# Interface substitutions in a minibinder against glucosamine 6-phosphate N-acetyltransferase

Target, from Allomyces macrogynus: MTTTSTYTCKLVTSEADLKLCFQVRHDVFVVEQKVPAENEYDEVDRASDTLHFVAIEDGTGVPLGTCRVFPATKPVHGLEKINGKVAKLGRMACTAPSRGRGVGKALCLLAHKALAERGFKAIAIHAQLDKEGFYKKLGYFRTADEVFDEEGIDHVYMANLLLLE

Starting binder, 87 residues: RRLSAREAAEELARIARRRPPEAGSDREYEIRALEDIRAGRPVDPEALRRLGLSPDATLYEVIARVLLKGYLPGAYEEIVRYVESLP

Co-folded model of the target and the binder:
């Protein structure tokens, strides 16, 4: 028997779906990556200008992945020339069972679309070094050469210009 | 609307033709890179070097560097205006 499961990515508009985002982040960052729980959640999670996205398995309601985007409030390194709104992407997480199903790509594309519709010109991420290739395939590029540590994991500075595909 | 790297290169080349570059300048090599992308040719390795890019830079990386740190004044603003004018 082959289970051809599908999933739906959506912009979160309910507390119930937000809790699904938090469950995915807990499972990936806290349990699997050992990020201290007190460092995982912050005031950005409930700021009015933060958008959350969740991928949910059709039929079961099991959350498969999540990400969030929010406006940058300070100039972003490497994007100083941008005249207009710049967003930050964070908390990109896909559960181990969901890997290989394109969930992360689908979430990013939905987030990019939502941001472009809201007038954002670019999006930036502190990408885990071993995920740089994933973001490059989505059109992200390095904005700086240095590698930096965050929560014990190597990261790089990347961005995407939302006018390009 | 969003542009492919080739579409962006085409519009940037059009913008650049408004003011011819000095021979041998960084801007001349940058324009050459845009023309290579538009034509489907490999990007001139010297143009990549002058843009501060590795020899294996993707077309997307080349366009982003031109827009953000290149030698065409106002290129980013012009491309944004162009995209905003599309249906």

The site consists mostly of target loops. It includes the leucine-rich tail from Leu161 to Glu165, a patch around Gly139 and Phe141, and a loop carrying Lys81 and Ile82, with Lys121 and Lys136 supplying positive charge. The binder meets it with its N-terminal loop and helices 4 and 5.

All structures and binding effects described here are model predictions, not experimental findings. Every swap is made in the binder, and each design is compared with its parent sequence, the best one up to that point.

## Helices 4 and 5 and the N-terminal loop

Design 1, with Ala64 to Val and Glu77 to Asp, is predicted to bind far less tightly than the parent sequence. No reliable complex emerges. Binder Ala64 lies against target Phe141, whereas Glu77 only grazes target Lys81, so crowding by the branched valine is the likelier cause.

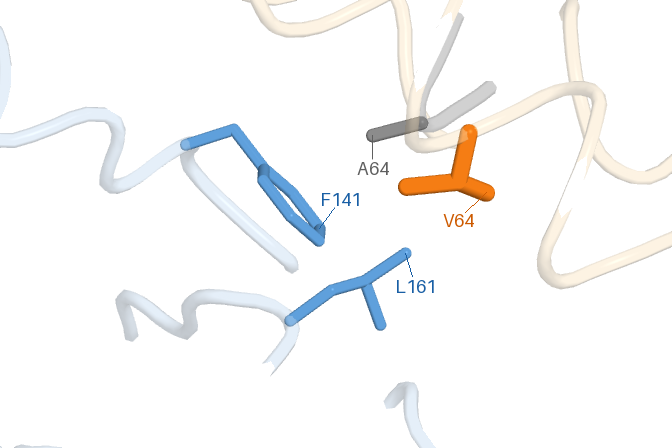
Ala64 to Val near target Phe141 and Leu161, with the old side chain gray, the new one orange and target residues blue. The close-ups each come from a single predicted structure, whose polar contacts are dashed; the text goes by what most predictions agree on, which may be fewer bonds.

Following Tyr60 to Glu and Ile79 to Thr in design 2, the target is expected to be bound far worse. The binder cannot be placed with confidence. In the parent, Tyr60 rests on target Gly139, Leu164 and Glu165, and Ile79 on target Leu163. A carboxylate may be repelled by the target's acidic terminus, while threonine offers less nonpolar surface.

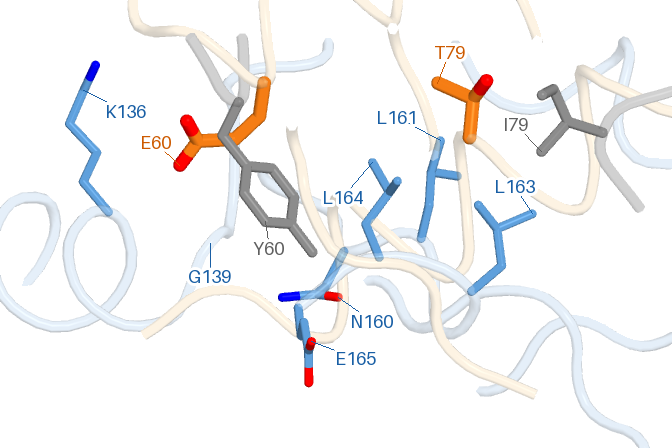
Tyr60 to Glu and Ile79 to Thr, overlaid on the parent pose, near target Gly139 and Leu163 to Glu165.

Where Leu3 to Tyr and Gly70 to Lys are made, in design 3, predicted affinity falls steeply. The binding mode becomes uncertain. Binder Leu3 forms backbone hydrogen bonds with target Leu163 and Glu165, and Gly70 has no lasting contact. A bulky ring could disturb that pairing, or losing glycine could strain the binder's loop.

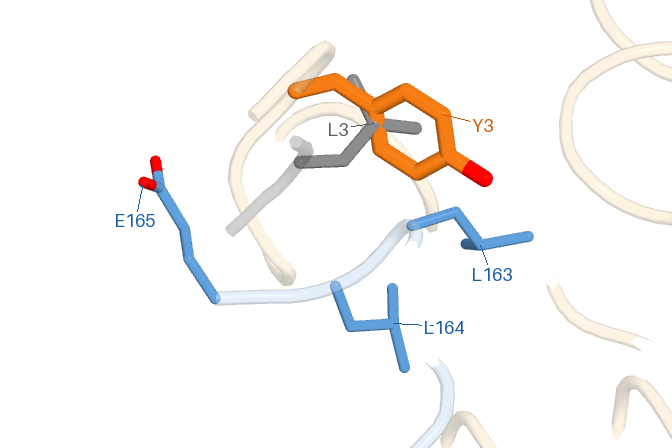
Leu3 to Tyr, overlaid on the parent pose, near target Leu163, Leu164 and Glu165.

Design 4, bearing Arg2 to Lys and Leu3 to Ile, performs about like the parent sequence in the predictions and is not adopted. Binder Lys2 still lies along target Leu163 to Glu165 but lacks arginine's hydrogen bonds to the backbone of target Leu162 and Leu164, which suggests that they are dispensable. Ile3 preserves the binder's backbone pairing.

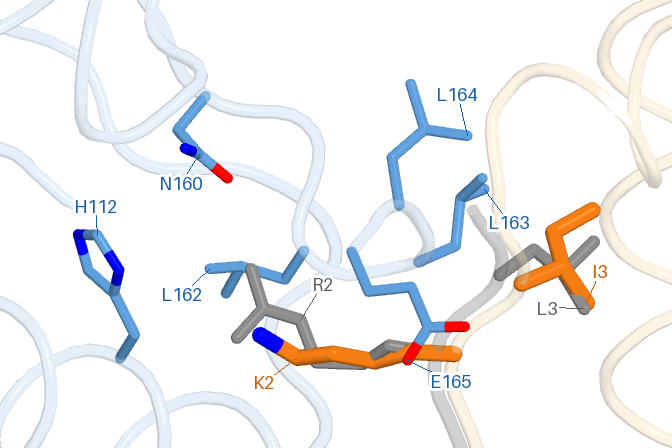
Arg2 to Lys and Leu3 to Ile beside target Leu162 to Glu165.

Design 5, with Ala8 to Leu and Glu61 to Trp, is computed to bind much less tightly. It has no dependable pose. Binder Glu61 forms a salt bridge with target Lys136 and contacts target Phe141, and tryptophan replaces that charge with bulk. Binder Ala8 only brushes target Leu164, though a leucine there may also be hard to accommodate.

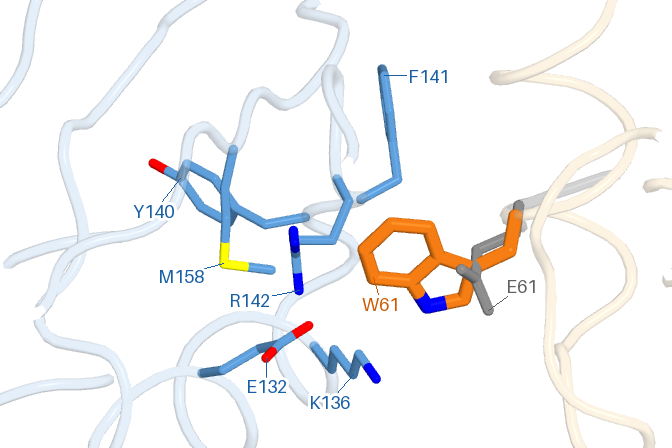
Glu61 to Trp near target Lys136, Tyr140 and Phe141.

Following Ala64 to Lys and Leu68 to Thr in design 6, modelled binding is far worse. No convincing complex forms. Both original side chains cover target Phe141, and a charged residue and a short polar one are probably poor partners for its ring.

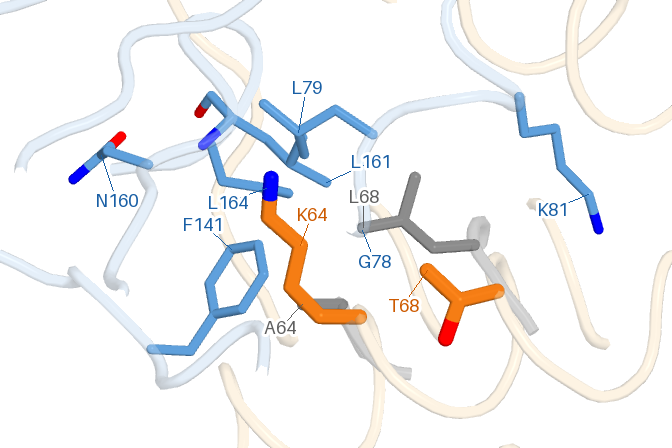
Ala64 to Lys and Leu68 to Thr, overlaid on the parent pose, near target Lys81, Phe141 and Leu161.

## The target's tail and neighbouring loops

Where Leu3 to Ala and Glu84 to Lys are made, in design 7, predicted affinity drops. Binder Ala3 keeps the backbone pairing, but the charge reversal removes the salt bridge to target Lys121, a plausible source of the loss. Binder Ile63 also leaves target Leu164, and Leu68 loses its hydrogen bond to target Lys81. New contacts, from Leu68 to target Leu79 and from Tyr76 to target Lys121, apparently do not compensate.

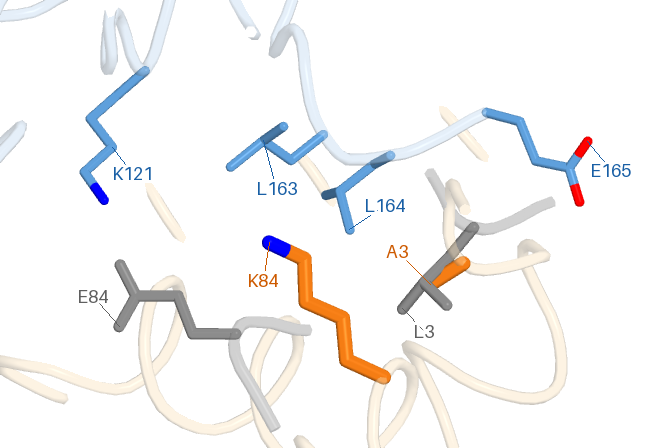
Leu3 to Ala and Glu84 to Lys with target Lys121 and Leu163 to Glu165.

Design 8, bearing Arg2 to Val and Glu84 to Trp, underperforms the parent sequence in the predictions. Valine stays against the target's tail without arginine's hydrogen bonds, and tryptophan trades the salt bridge for contact with target Gly119. Binder Val80 and Val83 replace Ile79 against target Leu163, and the hydrogen bond to target Lys81 again disappears. Since design 4 tolerates losing Arg2, the swap at position 84 is the stronger suspect.

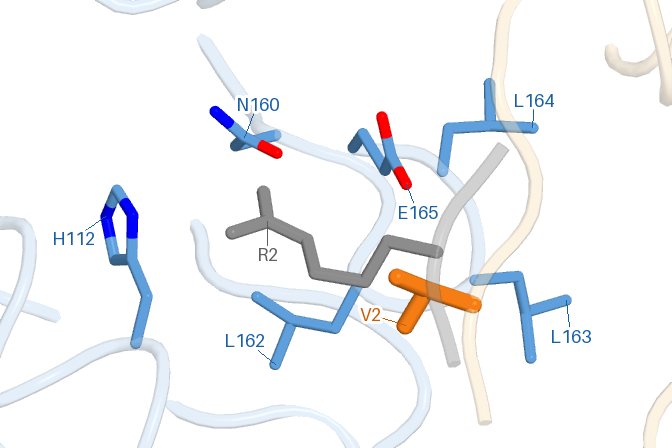
Arg2 to Val beside target His112 and Leu162 to Glu165.

Design 9, with Arg2 to Met and Leu67 to Ser, is expected to bind far more weakly. Its placement is unresolved. Methionine cannot reproduce arginine's hydrogen bonds to the tail. Binder Leu67 only skims target Lys81, Leu161 and Leu163, so the contacts do not explain a loss this large, although serine might destabilize helix 4.

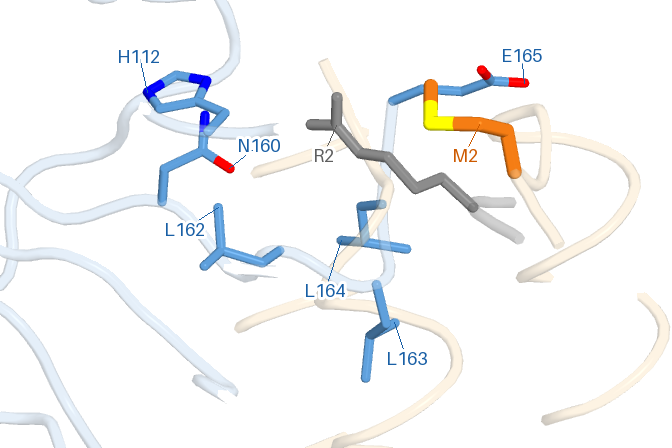
Arg2 to Met, overlaid on the parent pose, beside target Leu162 to Glu165.

Following Leu3 to Arg and Ile79 to Met in design 10, the target is predicted to be bound much worse. No trustworthy pose is found. Both original residues meet target Leu163, and either a long charged side chain or a more flexible nonpolar one could unsettle the fit around it.

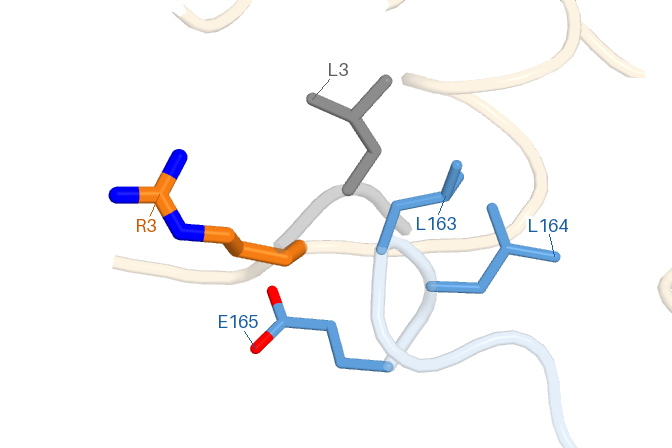
Leu3 to Arg, overlaid on the parent pose, near target Leu163 to Glu165.

Where Leu68 to Tyr and Val80 to Asp are made, in design 11, computed affinity declines sharply. The complex is no longer well defined. Binder Leu68 fits against target Ile82 and Phe141, where tyrosine may be too large. Aspartate would also bring charge near target Leu163, which Val80 lightly touches.

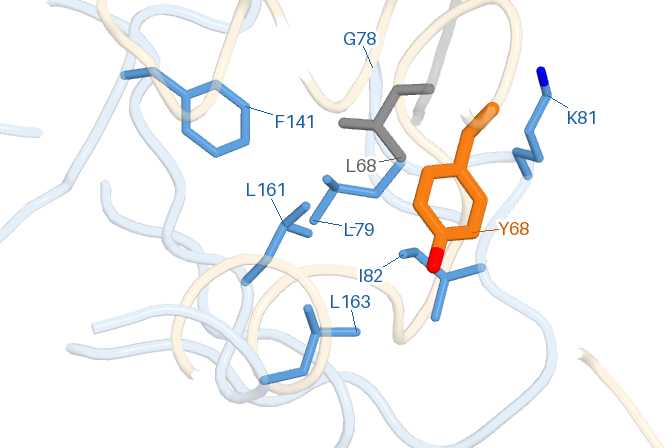
Leu68 to Tyr, overlaid on the parent pose, near target Lys81, Ile82 and Phe141.

## The surface around target Gly139, Phe141 and Ile82

Design 12, with Tyr60 to Met and Leu72 to Met, is predicted to bind more tightly and becomes the parent sequence. Binder Met60 keeps the contacts with target Gly139, Leu164 and Glu165 while losing tyrosine's hydrogen bond to the Glu165 backbone. A slimmer side chain may fit more easily here. Binder position 72 has no persistent contact before or after, but an indirect contribution remains possible.

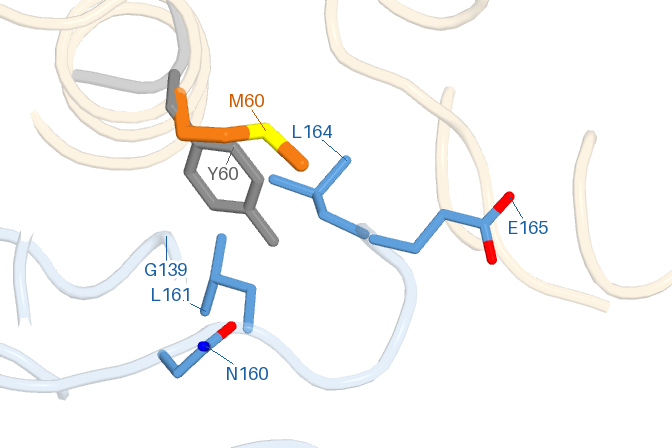
Tyr60 to Met near target Gly139, Leu164 and Glu165.

Following Tyr76 to Ile and Ile79 to Met in design 13, modelled binding is worse than that of the new parent. Binder Ile76 retains contact with target Ile82 and reaches target Lys81, but Met79 no longer holds target Leu163. That loss may outweigh the contacts gained by binder Val80 with target Lys121 and by Val83 with target Leu163.

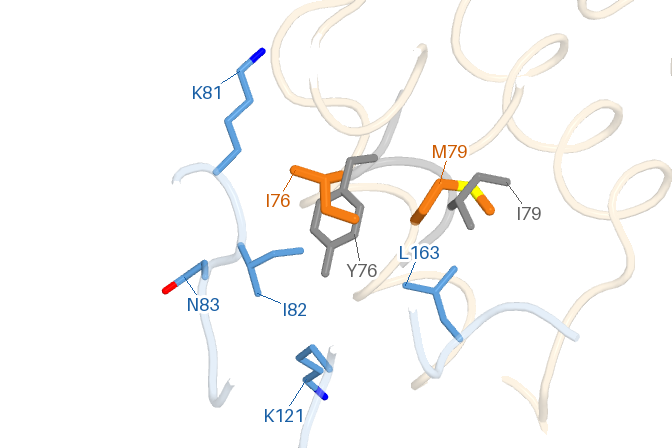
Tyr76 to Ile and Ile79 to Met near target Lys81, Ile82 and Leu163.

Where Leu3 to Arg and Leu68 to Tyr are made, in design 14, predicted affinity plunges. The binder finds no settled position. In this parent, Leu3 pairs with the tail and Leu68 lies against target Phe141 and Leu161, so added bulk could disrupt either region. Both swaps appear in earlier large losses, but neither is tested alone.

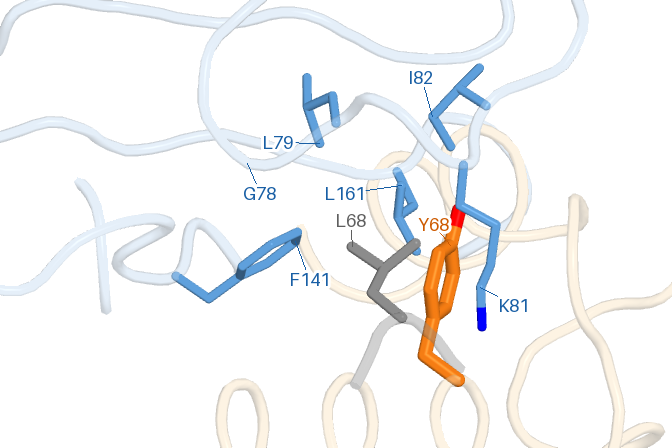
Leu68 to Tyr, overlaid on the parent pose, near target Lys81, Phe141 and Leu161.

Design 15, bearing Leu3 to Trp and Met60 to Tyr, falls far short of the parent sequence in the predictions. It yields no reliable complex. Tyrosine already sits against target Gly139 and Leu164 in the starting design, so tryptophan beside the backbone pairing is the more probable cause of so large a change.

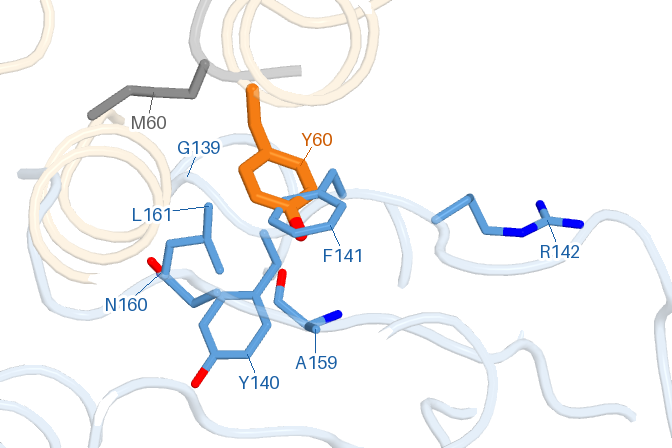
Met60 to Tyr, overlaid on the parent pose, near target Gly139, Phe141 and Leu161.

Design 16, with Leu68 to Glu and Lys69 to Tyr, is computed to bind far less tightly. Its pose is uncertain. Glutamate would put charge against target Phe141 and Leu161, while tyrosine may forfeit the hydrogen bond from binder Lys69 to the backbone of target Thr143.

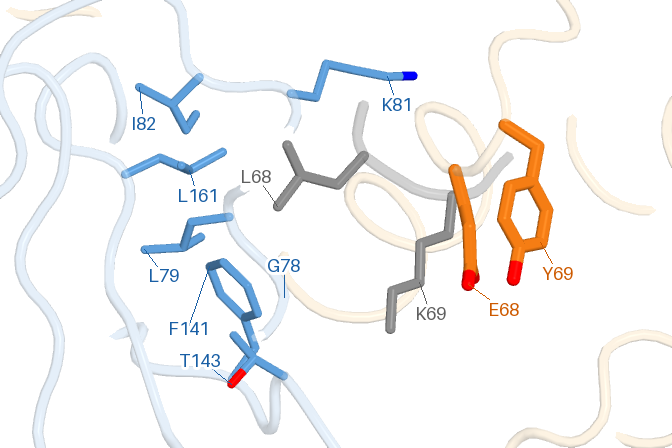
Leu68 to Glu and Lys69 to Tyr, overlaid on the parent pose, near target Phe141, Thr143 and Leu161.

Following Glu28 to Asp and Met60 to Asn in design 17, the target is expected to be bound better, and both swaps are carried forward. Binder Asn60 stays against target Gly139 and Leu164 and restores a hydrogen bond to the backbone of target Glu165. A compact, neutral amide seems well suited to this stretch of backbone. Binder Asp56 also gains a salt bridge with target Lys136. Position 28 makes no lasting contact with either side chain, although its effect cannot be separated.

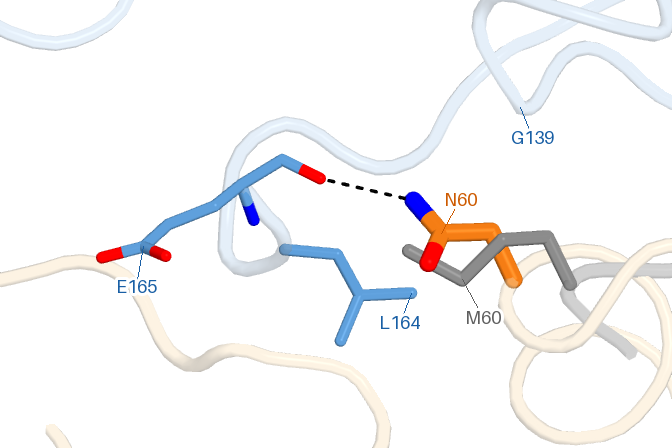
Met60 to Asn near target Gly139, Leu164 and Glu165.

Where Leu68 to Arg and Tyr76 to Ile are made, in design 18, predicted affinity falls far below the parent's. No clear binding mode remains. Binder Leu68 covers target Phe141, and Tyr76 meets target Ile82. Because design 13 keeps a defined complex with Ile76, the charged arginine is the likelier problem.

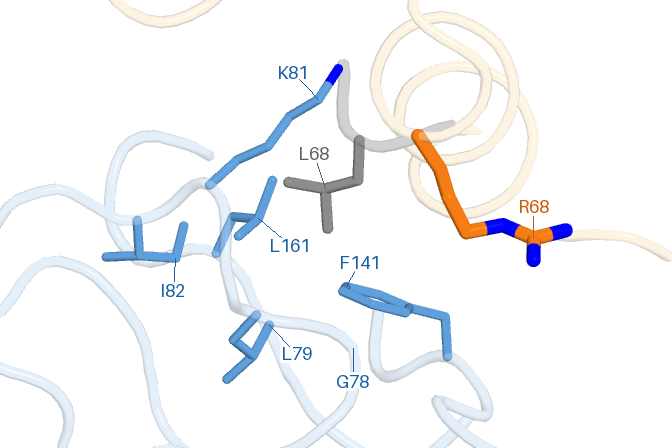
Leu68 to Arg, overlaid on the parent pose, near target Lys81, Ile82 and Phe141.

## The whole interface

The best design overall is design 17: RRLSAREAAEELARIARRRPPEAGSDRDYEIRALEDIRAGRPVDPEALRRLGLSPDATLNEVIARVLLKGYMPGAYEEIVRYVESLP

It differs from the start by Glu28 to Asp, Tyr60 to Asn and Leu72 to Met. It is predicted to bind far better than the starting binder, and its interface is modelled with confidence.

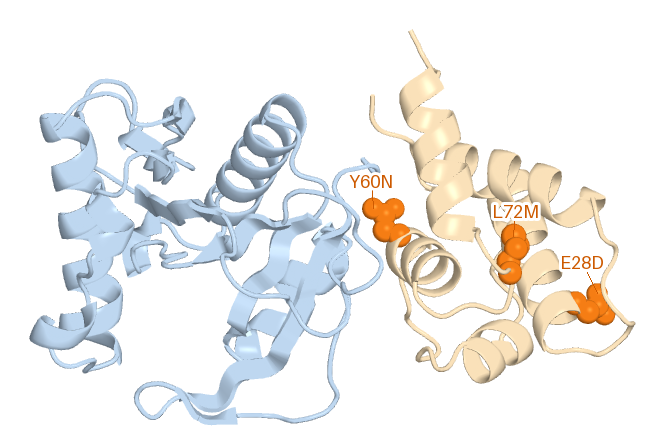
The final complex, with the target pale blue, the binder pale orange and side chains that differ from the start as orange spheres.

Because the swaps come in pairs, preferences at single positions are inferences. Along the target's tail, the predictions favor backbone pairing through an aliphatic residue such as Leu or Ile at binder position 3, with Arg or Lys at position 2. They also favor binder Ile63 against target Leu164 and Ile79 against target Leu163. Target Phe141 appears best covered by a small Ala64 and a nonpolar Leu68, while binder Tyr76 meets target Ile82.

At binder position 60, the predictions favor a neutral side chain, with the hydrogen-bonding Asn in the best design. Binder Asp56 and Glu61 supply acidic partners for target Lys136. Glu84 also seems worth keeping, although its salt bridge to target Lys121 is not among the final contacts. The predictions argue against aromatic residues or Arg at position 3, Glu at 60, Trp at 61, larger side chains at 64, polar, charged or aromatic residues at 68, and Thr or Met at 79.